# Side-chain recognition between a minibinder and sortase

The starting design is a helical, 76-residue minibinder set against sortase, a bacterial transpeptidase.

Target sequence: MPARLSVSSVGIDGEQVVAMGTNAQGQIYPPPRTTMWYDKSAQLGTDGRTVIAGHVTYDGPDEFYDLDQVGVGAPINITCTDGRRLTYTVTNKRSELKTKVTTDQQVWGGSSSPVLVLITCDKNSPVVGQHHLNNYLVWATPA

Starting binder: SNMTEEETWVALLEKFSELRKKHGLKEPSDDPAYLRSEKFQKVRAELRAFMKEQLGDDFSDELFGHLMFPAIYFNF

Computed backbone of the complex, before any changes:
């Protein structure tokens, strides 16, 4: 299981990861000042898509505030609860309307190989009714 | 309706914010008490009516639920 997450190129260094399911309303919602592995997504390092979510802001900047600055090719490092270390390489990133994200099979679908998906809000997308219009998504595969 | 997906999303968010203010409802929350409250139910019903009017024959409850989900749950 993942325990710590680093995207050092953008200043995300050893940030806590907690395993969580959806709440009673089916919501994926990380705690403030941490990230969450959605535990209905693939186990880290297995075939499928492992989804880790974090806030862009929560009463100020949160853990994924600068995630949108990551470059394709950047390393992502995960330390597991058992001490294993896994390295991923960013393969894709984009801003996407939240209404498209909810059904995006590149986030929620299966995969014949391991894929890591990081998700937050896009702090640079327009704000309407106290919501950013978009999520920001980062995809990575084992290095 | 000839609204794009982005225009539909913007229209929903603007109206939701307006209706929350009108009915004295706090910012969106996933708390069961918030979602079951009379204020939220009234706001949701009025928002549904607005979106039905905006979308015409393109409206469905499935689409409305699809829009409401990120409006409440994807604010992170």
């Amino acid at each position: 299981m993942p325990a710590r997450l680093s995207v050092s190129s953008v200043g995300i260094d050893g940030e806590q990861v907690v395993a969580m399911g959806t709440n009673a309303q089916g919501q994926i919602y990380p705690p403030p000042r941490t990230t969450m592995w959605y535990d209905k997504s693939a186990q880290l390092g297995t075939d499928g898509r492992t989804v880790i979510a974090g806030h862009v802001t929560y009463d100020g900047p949160d853990e994924f505030y600068d995630l949108d600055q990551v470059g394709v090719g950047a390393p992502i490092n995960i330390t597991c609860t058992d001490g294993r270390r896994l390295t991923y390489t960013v393969t894709n990133k984009r801003s996407e309307l939240k209404t498209k994200v909810t059904t995006d099979q590149q986030v929620w679908g299966g995969s014949s190989s391991p894929v890591l998906v990081l998700i937050t809000c896009d702090k640079n997308s327009p704000v309407v009714g106290q919501h950013h219009l978009n999520n920001y998504l980062v995809w990575a595969t084992p290095a | 309706s000839n609204m794009t997906e982005e225009e539909t999303w913007v229209a929903l968010l603007e109206k939701f914010s307006e209706l929350r203010k009108k009915h004295g409802l706090k910012e969106p929350s996933d708390d069961p008490a918030y979602l079951r409250s009379e204020k939220f139910q009234k706001v949701r019903a009025e928002l549904r009516a607005f979106m039905k009017e905006q979308l015409g024959d393109d409206f469905s409850d499935e689409l409305f639920g699809h829009l409401m989900f990120p409006a409440i749950y994807f604010n992170f």

The binder's first helix lies across target L97 to K100 and V128 to L133. Its fourth helix meets target K98, T99 and T102, and its tail reaches target A53 and I119. All structures and effects here come from a predictive model, not from measurement, and real binding may differ.

Each step makes one swap in the baseline, the best binder so far.

## 1. A to S at position 71

Binder A71, in the fourth helix, hydrogen-bonds through its backbone to target H131. Serine is expected to hurt, and alanine stays. The variant cannot be placed reliably on the target, so the cause is unclear.

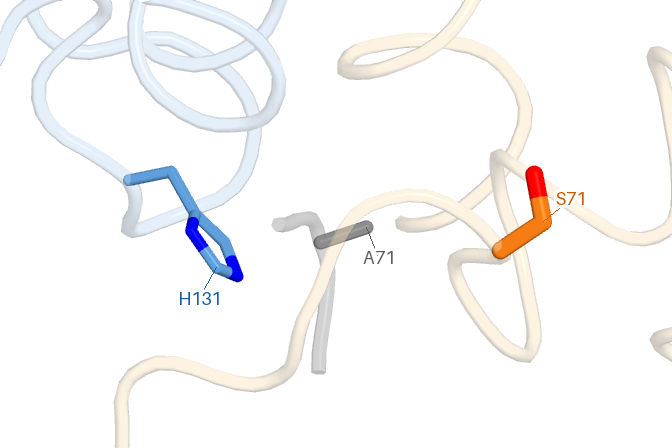
A to S at position 71, overlaid on the earlier pose near target H131, with the old side chain gray, the new orange and the target blue. In every panel, a dashed line is a polar contact in that particular model; the text goes by what most predictions agree on, which may be fewer bonds.

## 2. P to I at position 70

Binder P70 rests against target K98, T99 and T102. Isoleucine is predicted to be advantageous and enters the baseline. It touches the same residues, while nearby hydrogen bonds rearrange: binder N75 and F76 gain bonds to target K98 and N135, and binder H66 and F74 lose theirs to target T99 and K98. Removing proline may let the fourth helix settle differently.

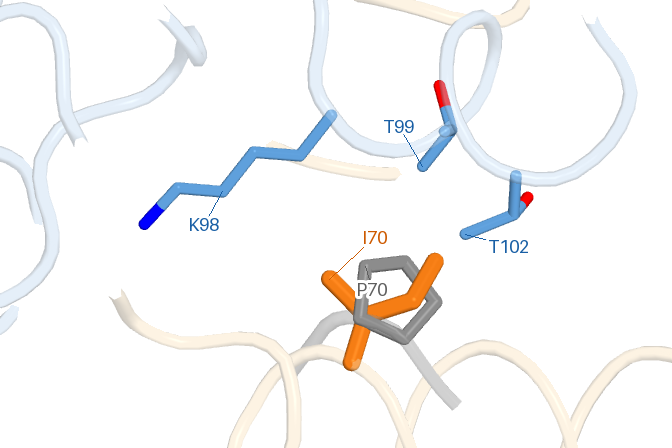
P to I at position 70, beside target K98, T99 and T102.

## 3. F to W at position 74

In the binder's tail, F74 contacts target V101, T102 and W108. The swap is expected to help and is carried forward. Tryptophan lies against target K98, T102 and W108 and hydrogen-bonds to N135. Its larger ring and NH donor probably suit this partly polar site.

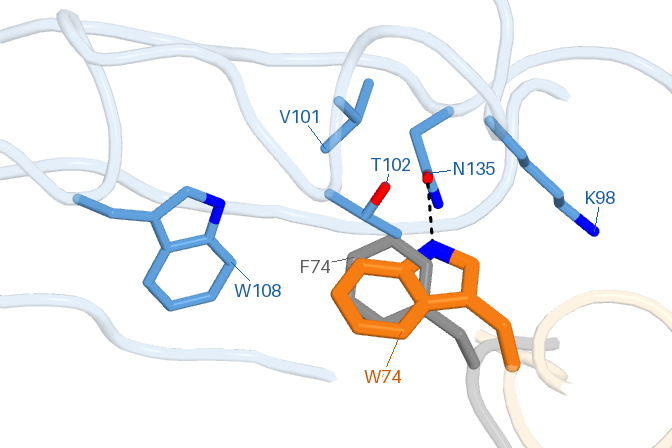
F to W at position 74, among target K98, V101, T102, W108 and N135.

## 4. P to Y at position 28

Binder P28 occupies a loop with no lasting target contact. Tyrosine is predicted to be advantageous, and the baseline adopts it. It makes no lasting contact either, although binder F69 now meets target G26. Any benefit is presumably indirect, perhaps through loop shape.

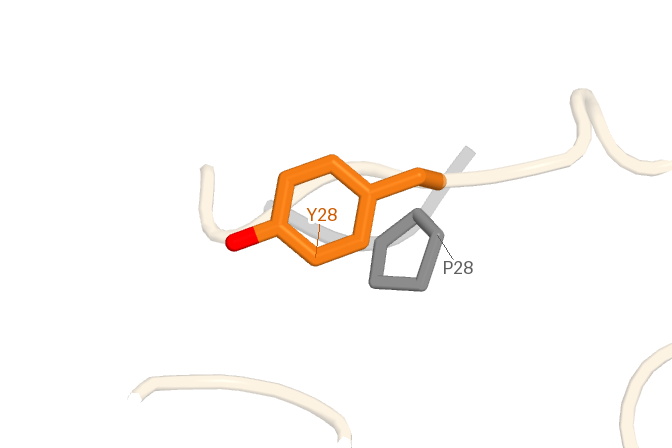
P to Y at position 28, with no target residue near enough to draw.

## 5. W to R at position 74

Binder W74 touches target K98, T102 and W108 and bonds to N135. Arginine is expected to hurt badly, so tryptophan remains. The new side chain only grazes target C121, and binder Y73 loses its bond to target Q27. A flexible cation is probably a poor substitute for a broad ring beside a lysine.

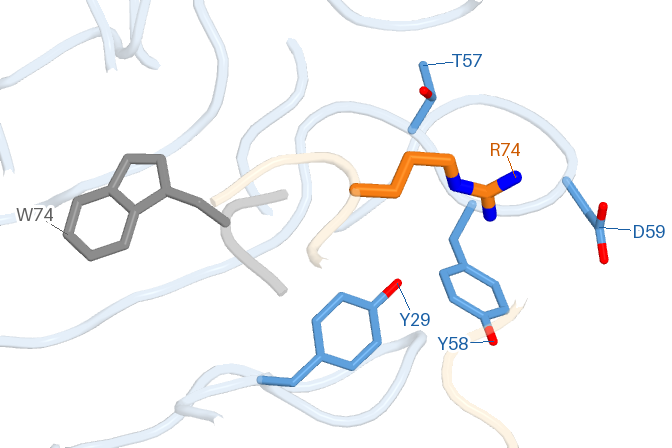
W to R at position 74, with the old binder overlaid on the new pose near target Y29, T57, Y58 and D59.

## 6. R to L at position 20

Binder R20, in the first helix, just brushes target G129. Leucine is predicted to be severely damaging and is discarded. No dependable arrangement of the complex emerges, a result that so slight a contact does not explain.

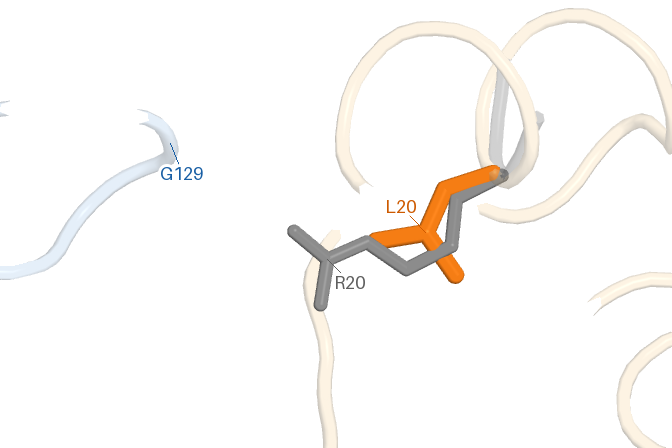
R to L at position 20, overlaid on the earlier pose near target G129.

## 7. F to W at position 69

Binder F69 lies against target G26. Tryptophan is predicted to be tolerated, without advantage, and the baseline is unchanged. It keeps that contact and adds a hydrogen bond to the backbone of target Q25, which may merely replace a bond to water.

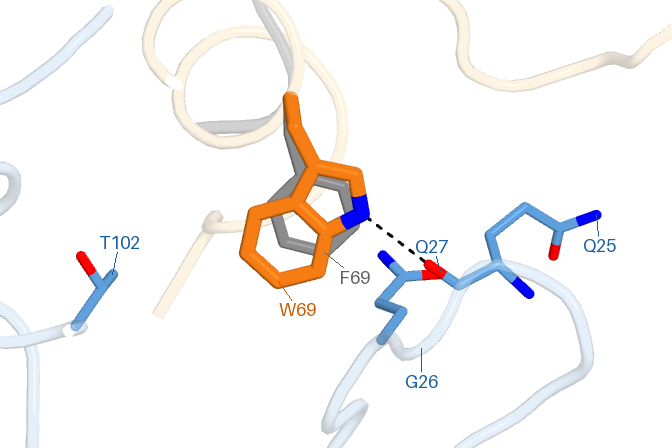
F to W at position 69, near target Q25, G26, Q27 and T102.

## 8. L to V at position 13

From the first helix, binder L13 meets target V128 and H131. Valine is expected to hurt and is not kept. Both contacts survive, but a shorter, β-branched side chain may fill the space less well and favor the helix less.

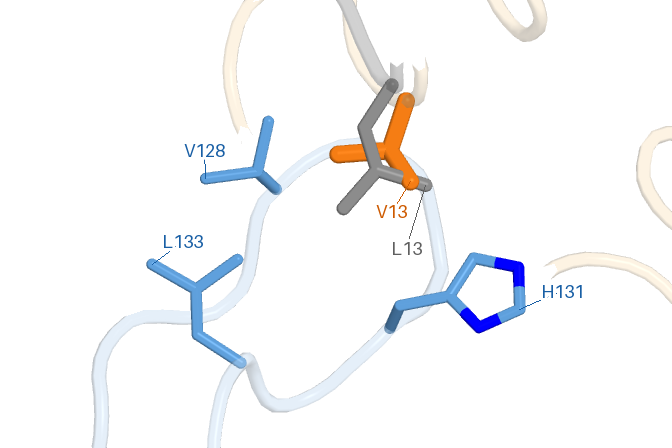
L to V at position 13, facing target V128, H131 and L133.

## 9. L to M at position 13

The same leucine, against target V128 and H131, now becomes methionine. The swap is predicted to be damaging, so leucine stays. Methionine additionally reaches target L133, but binder V10 loses that contact, and binder E5 and W9 leave target L97. Together with valine, this suggests that leucine's particular shape seats the helix.

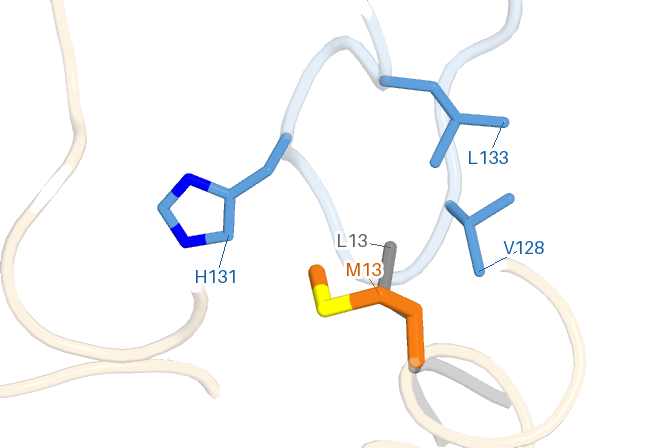
L to M at position 13, facing target V128, H131 and L133.

## 10. W to T at position 74

Binder W74 spans target K98, T102, W108 and N135. Threonine is expected to hurt greatly and is set aside. It offers only a backbone hydrogen bond to target K98. As with arginine, the loss of aromatic packing is the likely cost.

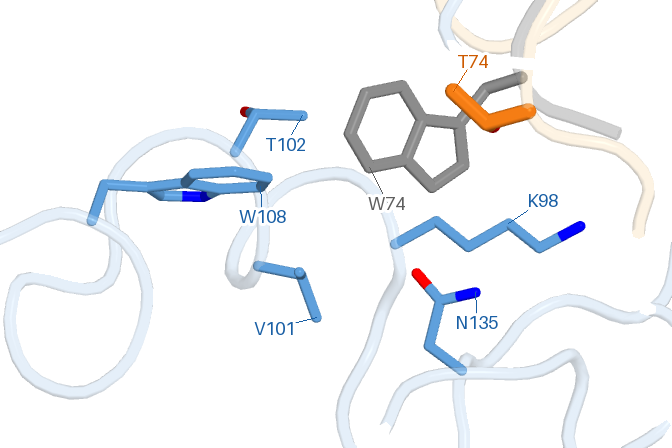
W to T at position 74, among target K98, V101, T102, W108 and N135.

## 11. L to V at position 67

Binder L67 makes glancing contact with target T99. Valine is predicted to be highly damaging, and leucine is retained. The variant's placement is uncertain. Leucine may support the fourth helix within the binder, but the target contacts give no explanation.

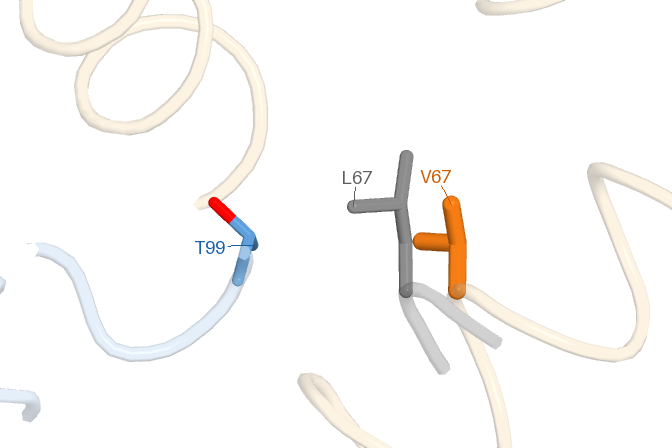
L to V at position 67, overlaid on the earlier pose near target T99.

## 12. N to I at position 75

The backbone of binder N75 hydrogen-bonds to target H55. Isoleucine is expected to hurt considerably and is dropped. It touches target Y29 instead, while binder E5 loses its bond to target K100 and binder F69 leaves target G26. Asparagine may permit a tail conformation that isoleucine resists.

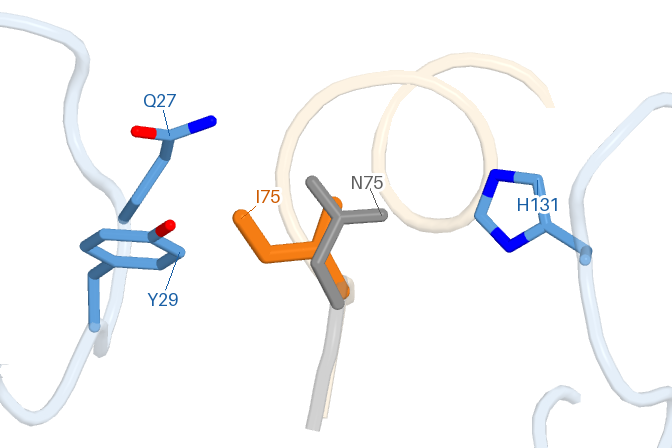
N to I at position 75, near target Q27, Y29 and H131.

## 13. V to L at position 10

Binder V10 nestles against target V128 and L133. The baseline keeps it, as leucine is predicted to be damaging. Leucine retains only the L133 contact, and the binder's E5 bond to target K100 and F69 contact with target G26 disappear. The extra bulk may nudge the binder out of position.

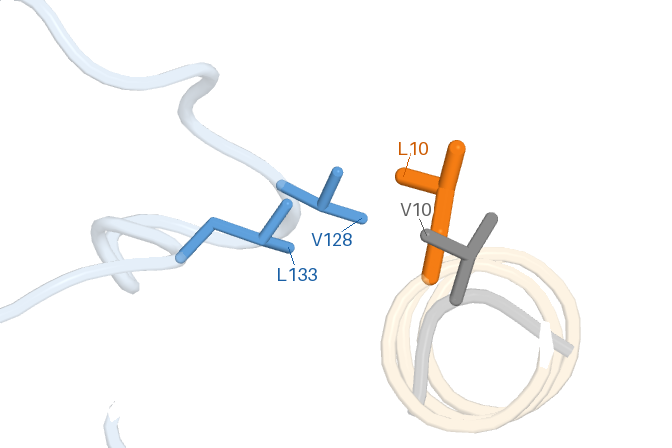
V to L at position 10, beside target V128 and L133.

## 14. F to M at position 76

The binder's terminal F76 sits among target I28, P30, A53 and I119, its backbone bonded to target N135. Methionine is expected to hurt severely and is rejected. It keeps that bond and adds a backbone bond to target C121, but packs only against I119. This largely nonpolar pocket seems to need a ring's breadth.

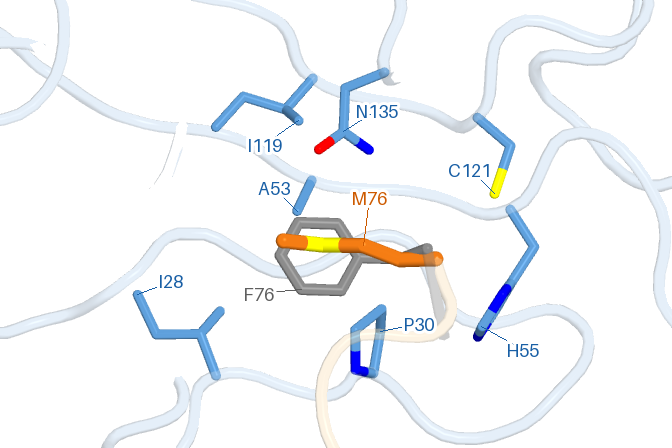
F to M at position 76, among target I28, P30, A53, I119 and C121.

## 15. F to W at position 76

Tryptophan next replaces the phenylalanine lodged among target I28, P30, A53 and I119. It is predicted to be damaging, so phenylalanine remains. The larger ring also reaches target Y29, H55 and T120, and the residue gains hydrogen bonds to the backbones of target I28 and C121. These additions do not explain the outcome, though crowding might.

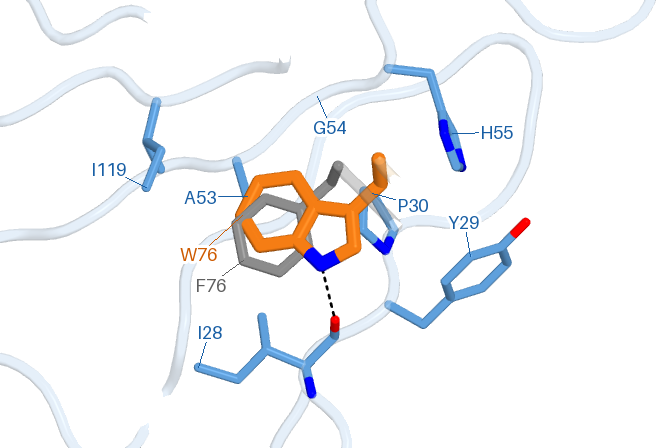
F to W at position 76, among target I28, Y29, P30, A53, H55 and I119.

## 16. H to T at position 66

Binder H66 hydrogen-bonds to target T102. Threonine is expected to make little difference and is not adopted. It has no persistent target contact, and binder I70 slips off target K98, suggesting that neither lost interaction contributes much.

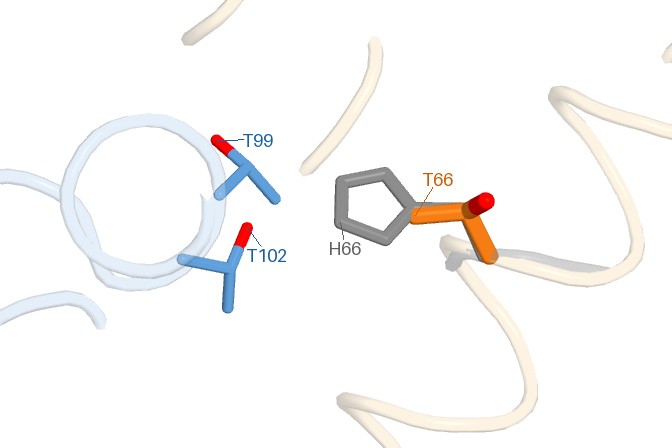
H to T at position 66, near target T99 and T102.

## 17. Y to N at position 73

Binder Y73 lies along target Q25 and Q27, with a backbone bond to the latter. Asparagine is expected to hurt, leaving tyrosine in place. It still touches and bonds to target Q27 but misses Q25, so the ring's coverage of this loop probably matters.

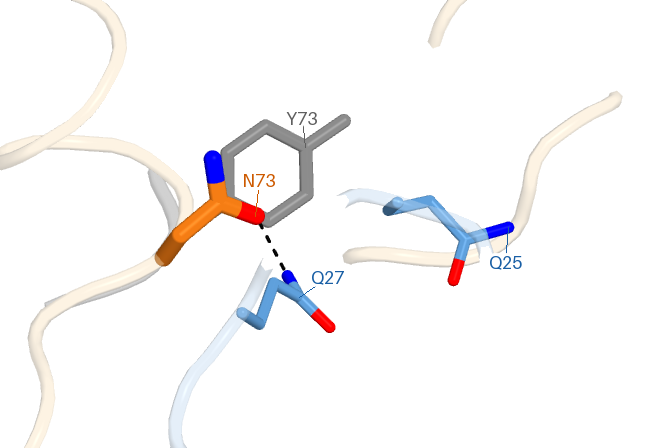
Y to N at position 73, beside target Q25 and Q27.

## 18. I to T at position 70

Binder I70 contacts target K98, T99 and T102. Threonine is predicted to be tolerated, though the baseline retains isoleucine. Threonine does not reach target T102, and binder H66 gains a bond to target T99 as binder E5 loses one. The gain in step 2 may therefore owe more to removing proline than to adding nonpolar surface.

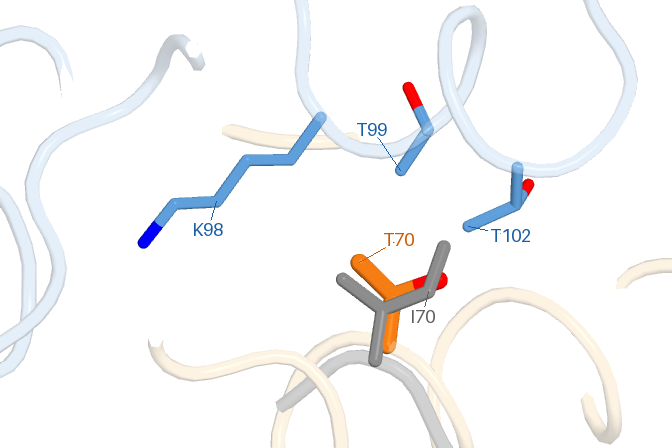
I to T at position 70, beside target K98, T99 and T102.

## 19. F to L at position 16

Binder F16, in the first helix, has no sustained target contact. Leucine is predicted to be very damaging and is not taken up. It touches target H131, while binder E5 parts from target L97. Phenylalanine may brace the binder's own fold, although the contacts cannot establish this.

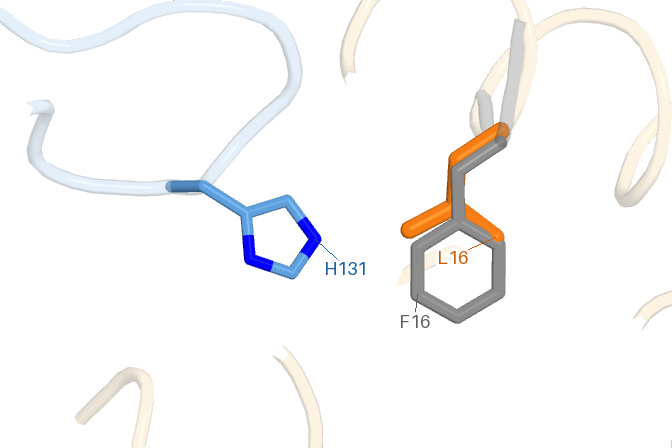
F to L at position 16, with the old binder overlaid on the new pose near target H131.

## The resulting design

The best design combines P to I at position 70, F to W at position 74 and P to Y at position 28. Together these swaps are expected to help greatly relative to the start, and the interface is modelled with confidence.

Final binder: SNMTEEETWVALLEKFSELRKKHGLKEYSDDPAYLRSEKFQKVRAELRAFMKEQLGDDFSDELFGHLMFIAIYWNF

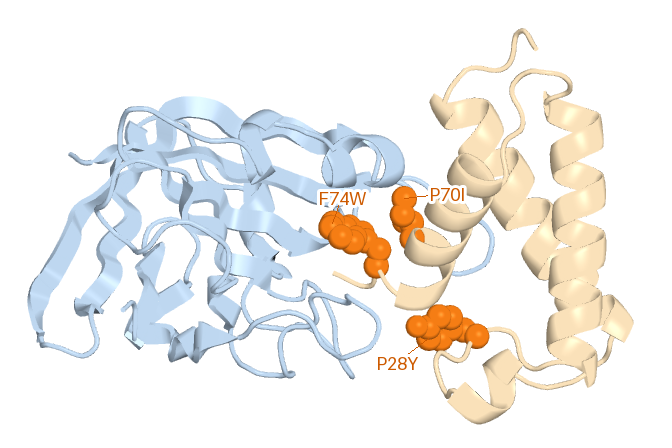
The final complex, with the target pale blue, the binder pale orange and the changed side chains as orange spheres.

## What sortase wants from a binder

The predictions favor aromatic residues at the binder's C-terminal end: tyrosine at 73 along target Q25 and Q27, tryptophan at 74 against target K98, T102 and W108, and phenylalanine at 76 in the pocket around target A53 and I119. Between the rings, asparagine is preferred to isoleucine at 75.

On the binder's first helix, they favor closely sized nonpolar residues, V10 and L13, facing target V128, H131 and L133. Binder E5 and W9 also contact the target broadly but are untested. Isoleucine or threonine suits position 70, alanine suits 71, and tyrosine is preferred to proline at 28, while 66 and 69 allow some latitude.

The predictions argue against removing the rings at 73, 74 and 76, enlarging the one at 76, or assuming that an added hydrogen bond brings a gain. They also favor keeping binder F16, R20 and L67, despite their scant contact with the target.